The starting design was a nanobody modelled against the acylphosphatase of Desulfurispirillum indicum, with CDR1 and CDR2 resting on a helix and CDR3 running along a neighbouring strand. The structures and binding effects described here were all computed, and none was measured.

Target sequence: MQTLCYIVRGKVQGVGFRYFVHGVAQAMGIAGTVENLPDGSVRIYACLDEADQATFKARVAAGPPLSRVDEIEERKVQAHAFEGFRIVG

Starting nanobody: QVQLQESGGGLVQAGGSLRLSCAASGRTSSIFLMGWFRQAPGKEREFVAAILTVEDIPYDADSVKGRFAISRDNAKNTVYLQMNSLKPEDTAVYYCAAIAKGRFSRLARGYDYWGQGTQVTVSS

This is the structural model for those sequences.
């Protein structure tokens, strides 16, 4: 179980993207957060087993119908415990 | 190390079809995303399509949507670009590209490995 930070860039704000990510996370049993950033990107913190990381990225990259995901940057961050998956901004 | 080899390019009349292939060799188990870029003379490389090696999820550029289809043969580590209803503006060198790191990108700078390219020429 690792904590990962994803920065998602593209047409990803104002298109239901955070709600979409919340749904993906709930379906996969993933705890963490999703947040709009001032530069137009979306930041995701997620607690994932290594086996789920590629699948999570794949589903996030698909996005909701009005979105376009151009890039997803990923980095490992210090372990953190989250209660469920929440939209925090 | 991953090596990419394109094939299937050539000359075709407008309205025709071509199928490009890209075979990956080397450390192919590390590949996360494979796809195609194209570069016309005097232009920057542009994203065409990509497919995730997990769940075979395709991503297409708007300029080719409905005309091109990317697919993958998991057993052969090969991706295909089916190109239908070709137009003269599709004339370009087509490059296969791959990402081995845990990153998704539609941008050329995001790709770790590149093939040598295959010429596609669409005559009017």
């Amino acid at each position: 179980m690792q904590t990962l930070c994803y920065i998602v860039r593209g047409k990803v704000q104002g298109v239901g993207f955070r709600y979409f990510v919340h749904g993906v996370a709930q379906a996969m049993g993933i705890a963490g957060t999703v947040e709009n950033l001032p530069d137009g990107s979306v930041r995701i913190y997620a607690c994932l087993d290594e086996a789920d990381q590629a699948t999570f990225k794949a589903r996030v990259a698909a996005g909701p119908p009005l979105s376009r995901v151009d890039e997803i940057e990923e980095r490992k961050v210090q372990a953190h415990a989250f209660e469920g998956f929440r939209i925090v901004g | 190390q991953v090596q990419l080899q394109e094939s299937g390019g050539g000359l075709v009349q407008a309205g025709g079809s071509l199928r490009l292939s890209c075979a990956a060799s080397g450390r192919t188990s590390s590949i996360f995303l494979m796809g195609w870029f194209r570069q016309a003379p005097g232009k920057e490389r542009e994203f065409v399509a990509a497919i995730l090696t997990v769940e075979d999820i395709p991503y297409d550029a708007d300029s080719v949507k409905g005309r091109f289809a990317i697919s993958r043969d998991n057993a052969k580590n090969t991706v295909y670009l089916q190109m239908n209803s070709l137009k003269p503006e599709d004339t370009a060198v087509y490059y296969c590209a791959a990402i081995a790191k845990g990153r998704f990108s539609r941008l050329a700078r995001g790709y770790d490995y590149w093939g040598q390219g295959t010429q596609v020429t669409v005559s009017s």

Numbering is sequential along each chain, with no antibody scheme. On the helix, the nanobody's Phe32, Leu52, Val54, Ile57 and Tyr59 covered an alanine-rich patch, and its Glu55 paired with target Arg59. On the strand, its Phe104 and Arg106 made backbone hydrogen bonds, and its Arg109 paired with target Glu71. Each mutant carried swaps in the nanobody and was compared with the baseline, the best design up to that point.

The Arg103 to Ser mutant was predicted to bind far worse and was dropped. This CDR3 arginine had only grazed target Lys57 and Ile72, yet the mutant could not be placed reliably. Such light contacts do not explain the loss.

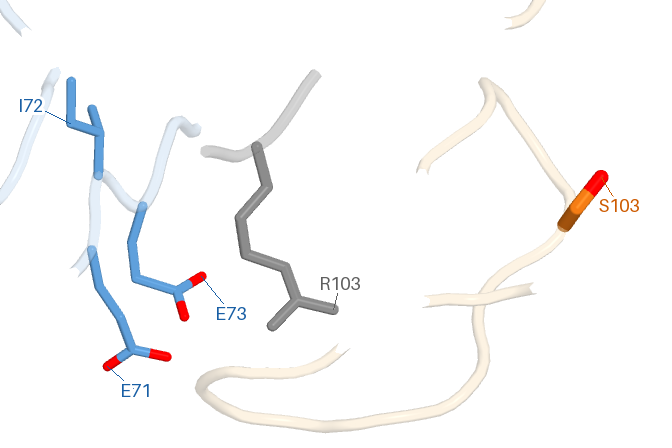
Arg103 to Ser, overlaid on the baseline pose near target Glu71, Ile72 and Glu73, with the old side chain gray, the new one orange and target residues blue. In every panel, a dashed line is a polar contact in that particular model; the text follows the consensus of the predictions, so the two can differ.

Together, Val54 to Leu, Tyr59 to Arg and Arg106 to Ser sharply reduced predicted binding, leaving no dependable pose. Val54 had rested on target Ala54, Tyr59 had hydrogen-bonded to the helix backbone, and Arg106 had lain against target Arg68 and Asp70. With both helix and strand contacts altered, no single swap could be blamed.

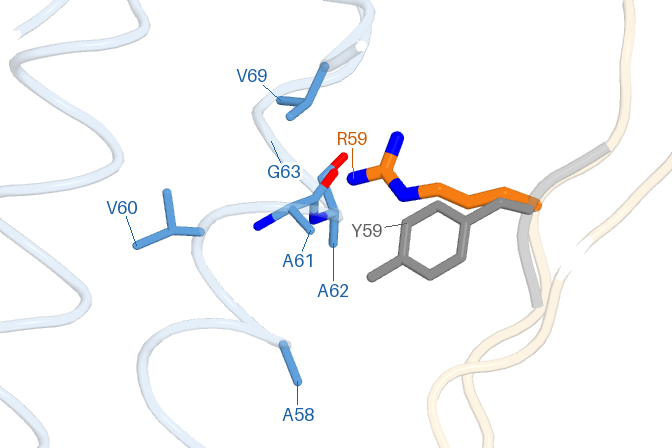
Tyr59 to Arg, overlaid on the baseline pose near target Ala58, Ala61 and Ala62.

With Val54 to Ile, Ser105 to His and Arg109 to His in place, modelled binding was far weaker and the pose uncertain. The first two enlarged residues beside target Ala54 and the acidic strand, respectively. Histidine, short and mostly neutral, would be a poor substitute in Arg109's salt bridge to target Glu71, though that swap was not isolated.

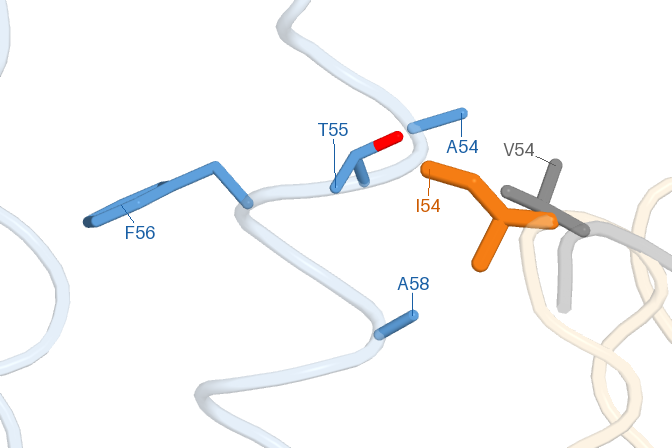
Val54 to Ile, overlaid on the baseline pose near target Ala54, Thr55 and Ala58.

Judged against the baseline, Arg103 to Trp gave weaker predicted binding, again without a settled pose. The loss was milder than with serine, but bulk alone evidently could not replace arginine beside target Lys57 and Ile72.

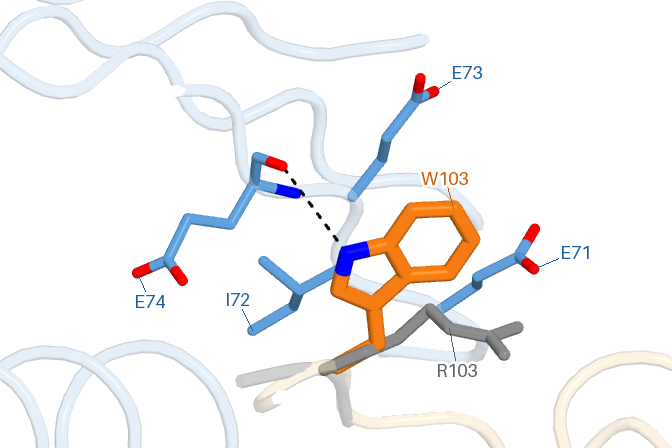
Arg103 to Trp, near target Glu71, Ile72, Glu73 and Glu74.

For Ser105 to Tyr, binding was expected to fall. The serine had just brushed target Asp70 and Glu71, and the tyrosine mutant had no reliable placement. Sitting between the two CDR3 residues bonded to the strand, this position may be sensitive to changes in loop shape.

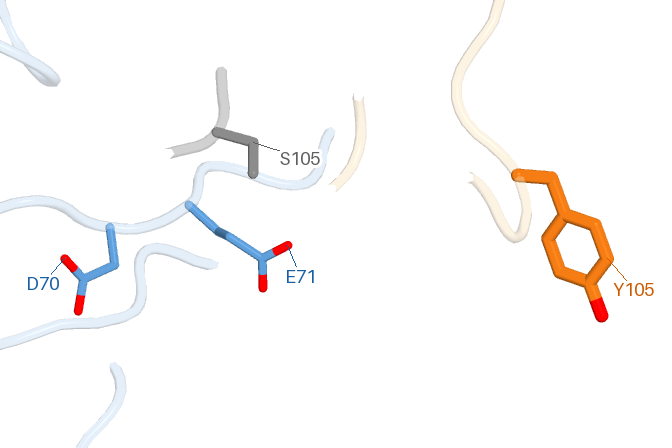
Ser105 to Tyr, overlaid on the baseline pose beside target Asp70 and Glu71.

The mutant combining Tyr59 to Phe, Phe104 to Met and Ser105 to Ala was predicted to bind far worse, and its pose was unresolved. It lost two hydroxyls and the Phe104 ring, which had lain between target Ala61 and the stretch from Val69 to Ile72. Flexible methionine might fill that space less well, but the effects could not be separated.

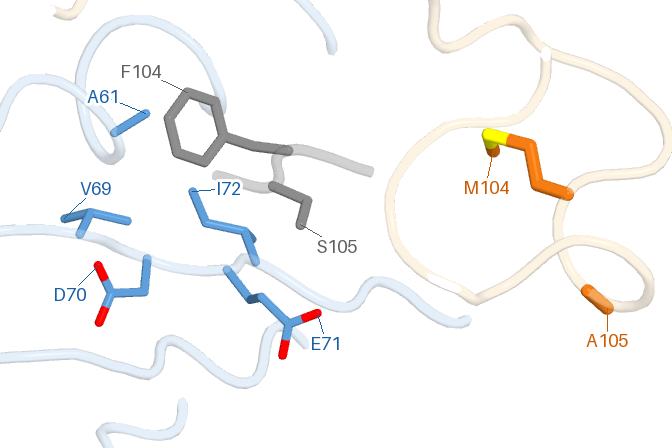
Phe104 to Met and Ser105 to Ala, overlaid on the baseline pose near target Ala61 and Val69 to Ile72.

In this binder, Glu55 to Asn, Tyr59 to Glu and Phe104 to Leu greatly reduced predicted binding and left the placement in doubt. They removed the charge that paired with target Arg59, put an acid where a ring had covered target Ala61 and Ala62, and shrank the side chain spanning helix and strand. Any might have contributed.

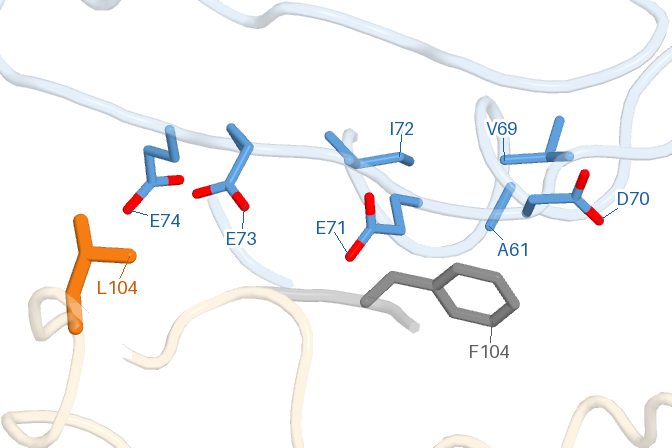
Phe104 to Leu, overlaid on the baseline pose near target Ala61, Val69 and Ile72.

With Arg103 to Thr, modelled binding was far weaker, and no trustworthy pose emerged. Three replacements had now lost ground despite arginine's marginal contacts. Perhaps it supported the CDR3 conformation, or its charge suited the acidic strand nearby.

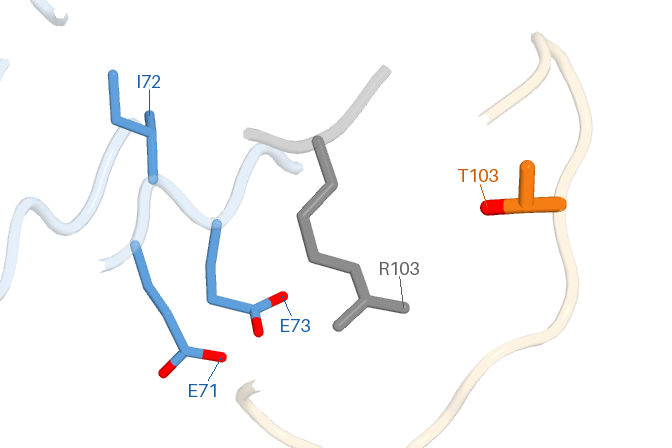
Arg103 to Thr, overlaid on the baseline pose near target Glu71, Ile72 and Glu73.

Against the baseline, Phe104 to Lys gave much poorer predicted binding and no clear placement. Lysine could in principle keep the backbone hydrogen bond to target Ile72, so the likelier problem was exchanging a ring for a flexible, charged chain among target Ala61, Val69 and Ile72.

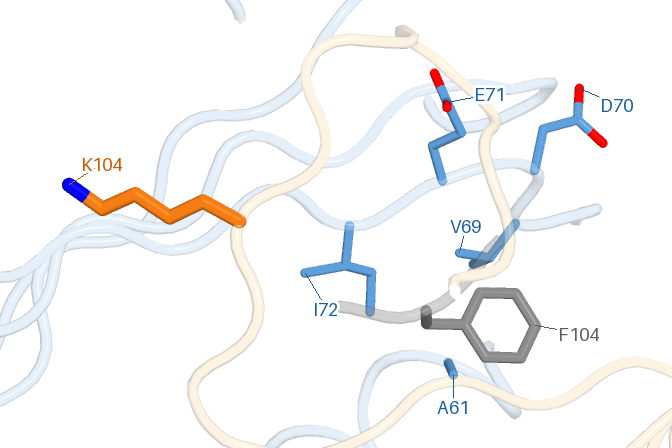
Phe104 to Lys, overlaid on the baseline pose near target Ala61, Val69 and Ile72.

For Tyr59 to Val, binding was expected to rise, and this mutant became the baseline. Tyrosine had hydrogen-bonded to the backbone of target Ala58 and Ala62 and covered Ala61 and Ala62, whereas valine only skimmed Ala61. The contacts do not account for the gain.

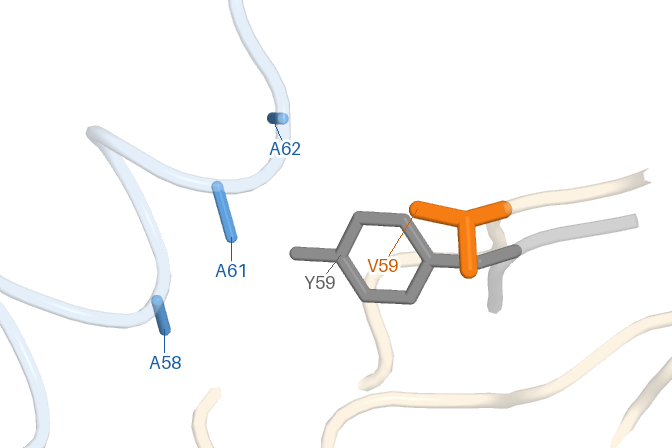
Tyr59 to Val, beside target Ala58, Ala61 and Ala62.

The Arg109 to Tyr mutant was predicted to bind far worse, with no dependable pose. This lone swap removed the positive charge that had paired with target Glu71, suggesting that the salt bridge helped hold CDR3 in place.

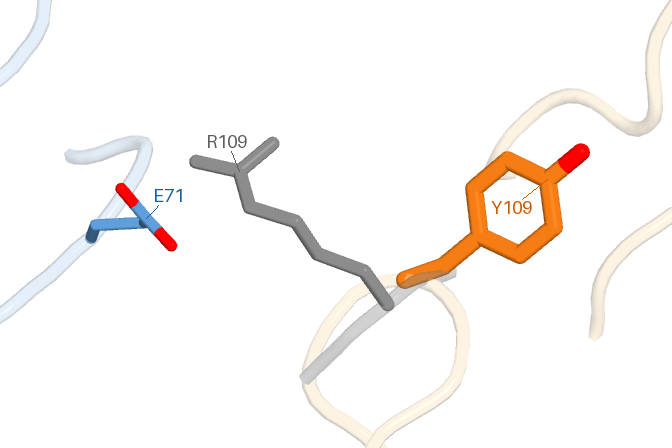
Arg109 to Tyr, overlaid on the baseline pose beside target Glu71.

Leu107 to Tyr boosted predicted binding and was carried forward alongside Val59. Leucine had touched only target Glu71, while tyrosine lay against both Asp70 and Glu71. A broad ring with a polar tip plausibly suited this exposed, acidic surface better.

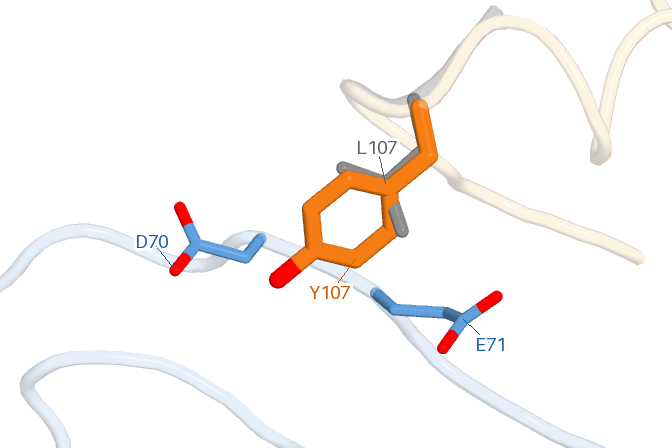
Leu107 to Tyr, beside target Asp70 and Glu71.

With Leu52 to Ser, Thr53 to Trp and Val59 to Tyr in place, modelled binding was far stronger, and all three entered the baseline. Ser52 drew back to a glancing contact with target Ala58, and position 53 had no persistent target contact before or after. The restored Tyr59 covered target Ala61 and Ala62 and hydrogen-bonded to the Ala58 backbone, where valine had by then made no lasting contact.

The neighbours shifted too. The nanobody's Glu55 settled against target Thr55 and Ala58 as its Val54 left them, its Ile57 reached target Arg59, and its Arg106 lost a salt bridge to target Asp70. CDR2 seemed to have reseated, though no single swap could be credited.

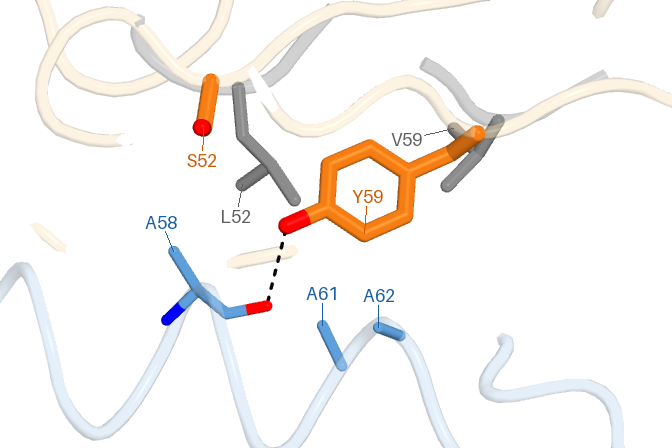
Val59 to Tyr and Leu52 to Ser, beside target Ala58, Ala61 and Ala62.

Judged against this baseline, Gly102 to Phe weakened predicted binding. The glycine backbone had hydrogen-bonded to target Lys57; phenylalanine lost that bond and merely brushed Lys57 and Glu74. Adding a side chain probably hindered the loop's close approach.

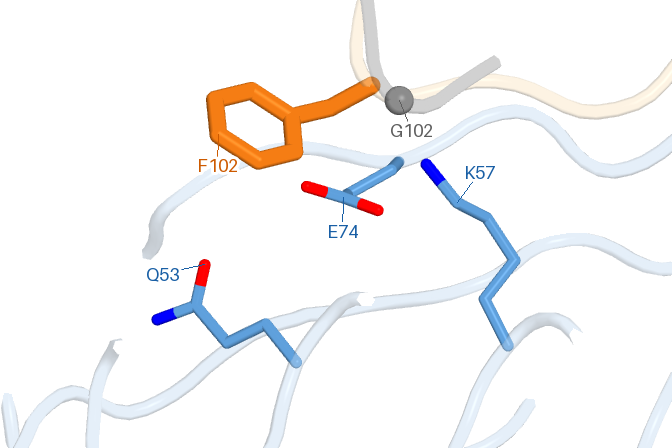
Gly102 to Phe, near target Gln53, Lys57 and Glu74.

For Ser105 to Ala, binding was expected to fall steeply, and the pose became uncertain. Serine's faint contacts with target Asp70 and Glu71 hardly explained this. Since tyrosine had also lost ground, a small side chain with a hydroxyl close to the backbone may have been what the loop needed.

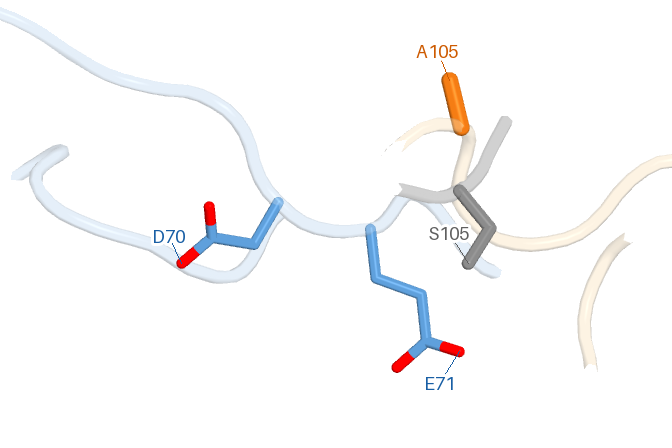
Ser105 to Ala, overlaid on the baseline pose beside target Asp70 and Glu71.

The Glu55 to Gly mutant showed no real predicted gain or loss and was not kept. Glycine gave up the salt bridge to target Arg59 and the contacts with Thr55 and Ala58, so these apparently contributed little on balance.

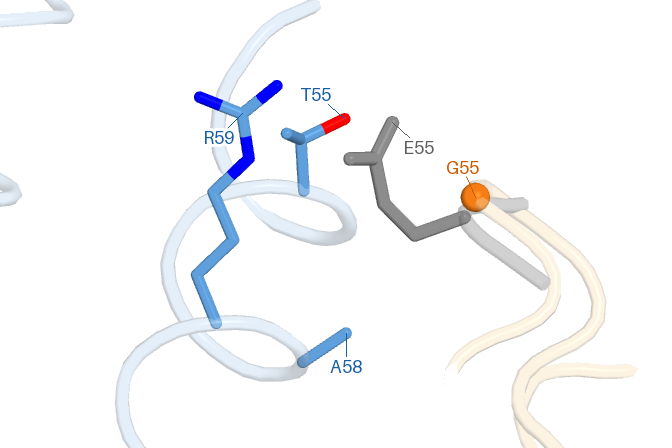
Glu55 to Gly, near target Thr55, Ala58 and Arg59.

Combined, Phe32 to Tyr, Tyr59 to Thr and Phe104 to Leu sharply reduced predicted binding and left no reliable pose. They added a hydroxyl to the CDR1 ring lying on target Ala54, Lys57 and Ala58, and removed both rings flanking target Ala61. The cost of each remained unknown.

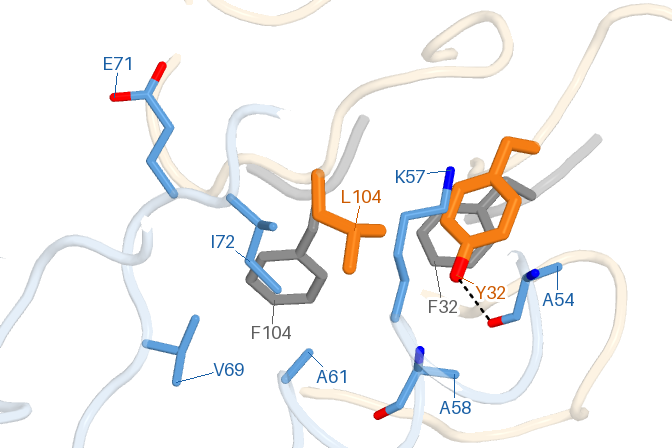
Phe104 to Leu and Phe32 to Tyr, near target Ala54, Lys57, Ala58, Ala61 and Ile72.

With Ser52 to Ala, Pro58 to Thr and Tyr107 to Asn, modelled binding was about the same, and the baseline stood. Position 52 still grazed target Ala58, and the nanobody's position 58 stayed clear of the target. Asn107 and Ser105 now hydrogen-bonded to target Glu71, perhaps offsetting the lost ring, while Glu55 slipped off target Thr55 and Ala58.

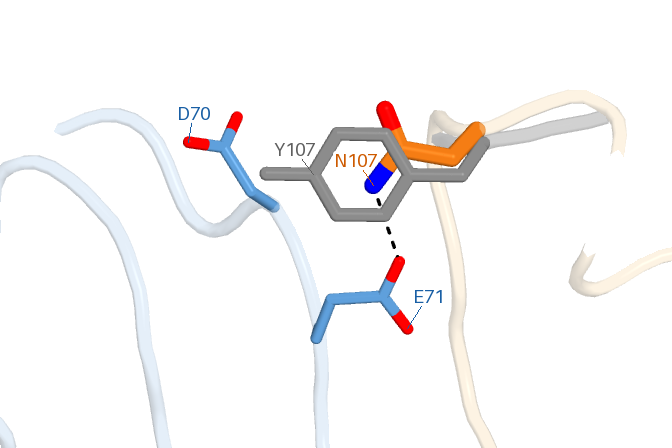
Tyr107 to Asn, beside target Asp70 and Glu71.

Against the baseline, Ser52 to Arg, Tyr59 to Leu and Gly102 to Ser gave far weaker predicted binding and an unresolved pose. They put a long, charged chain beside target Ala58, removed Tyr59's hydrogen bond, and added a side chain where glycine had met target Lys57. Crowding was plausible, but could not be pinned on one swap.

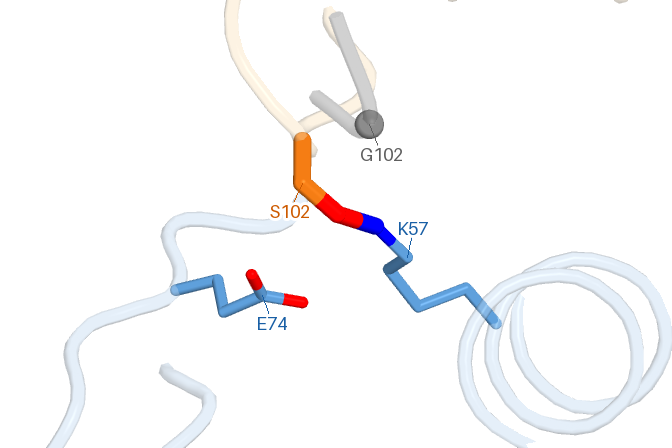
Gly102 to Ser, near target Lys57 and Glu74.

The best design therefore differed from the start by Leu52 to Ser, Thr53 to Trp and Leu107 to Tyr, with Tyr59 restored. It was predicted to bind far better than the starting nanobody, through a confidently modelled interface.

Final nanobody: QVQLQESGGGLVQAGGSLRLSCAASGRTSSIFLMGWFRQAPGKEREFVAAISWVEDIPYDADSVKGRFAISRDNAKNTVYLQMNSLKPEDTAVYYCAAIAKGRFSRYARGYDYWGQGTQVTVSS

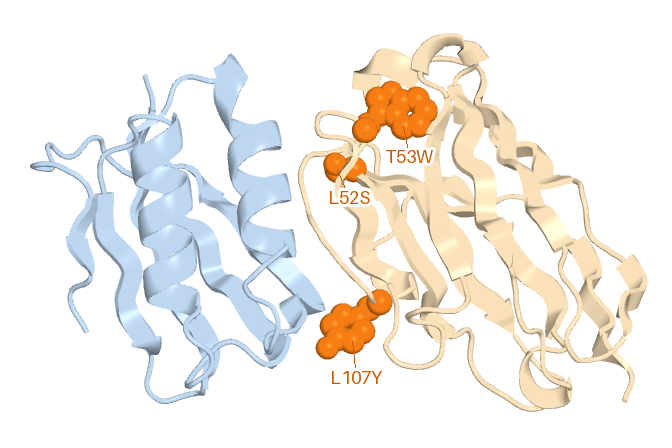
The whole final complex, with the target pale blue, the nanobody pale orange and side chains that differ from the start as orange spheres.

For this target, the predictions favor a CDR3 held against the strand by backbone hydrogen bonds from binder positions 104 and 106. They favor Phe104 between helix and strand, Arg109 opposite target Glu71, and Gly102 beside target Lys57. Arg103 and Ser105 are worth keeping despite their faint contacts. At binder position 107, tyrosine outperformed leucine, and a hydrogen-bonding asparagine was tolerated in combination.

Over the helix's alanines, the favored design used the largely nonpolar Phe32, Val54, Ile57 and Tyr59, with a small residue at 52 and tryptophan at 53. The preference at binder position 59 appeared to depend on context, and Glu55 was dispensable. The predictions argue against a charge at 104, bulk at 102, and any loss of the arginines at 103 and 109 or the serine at 105.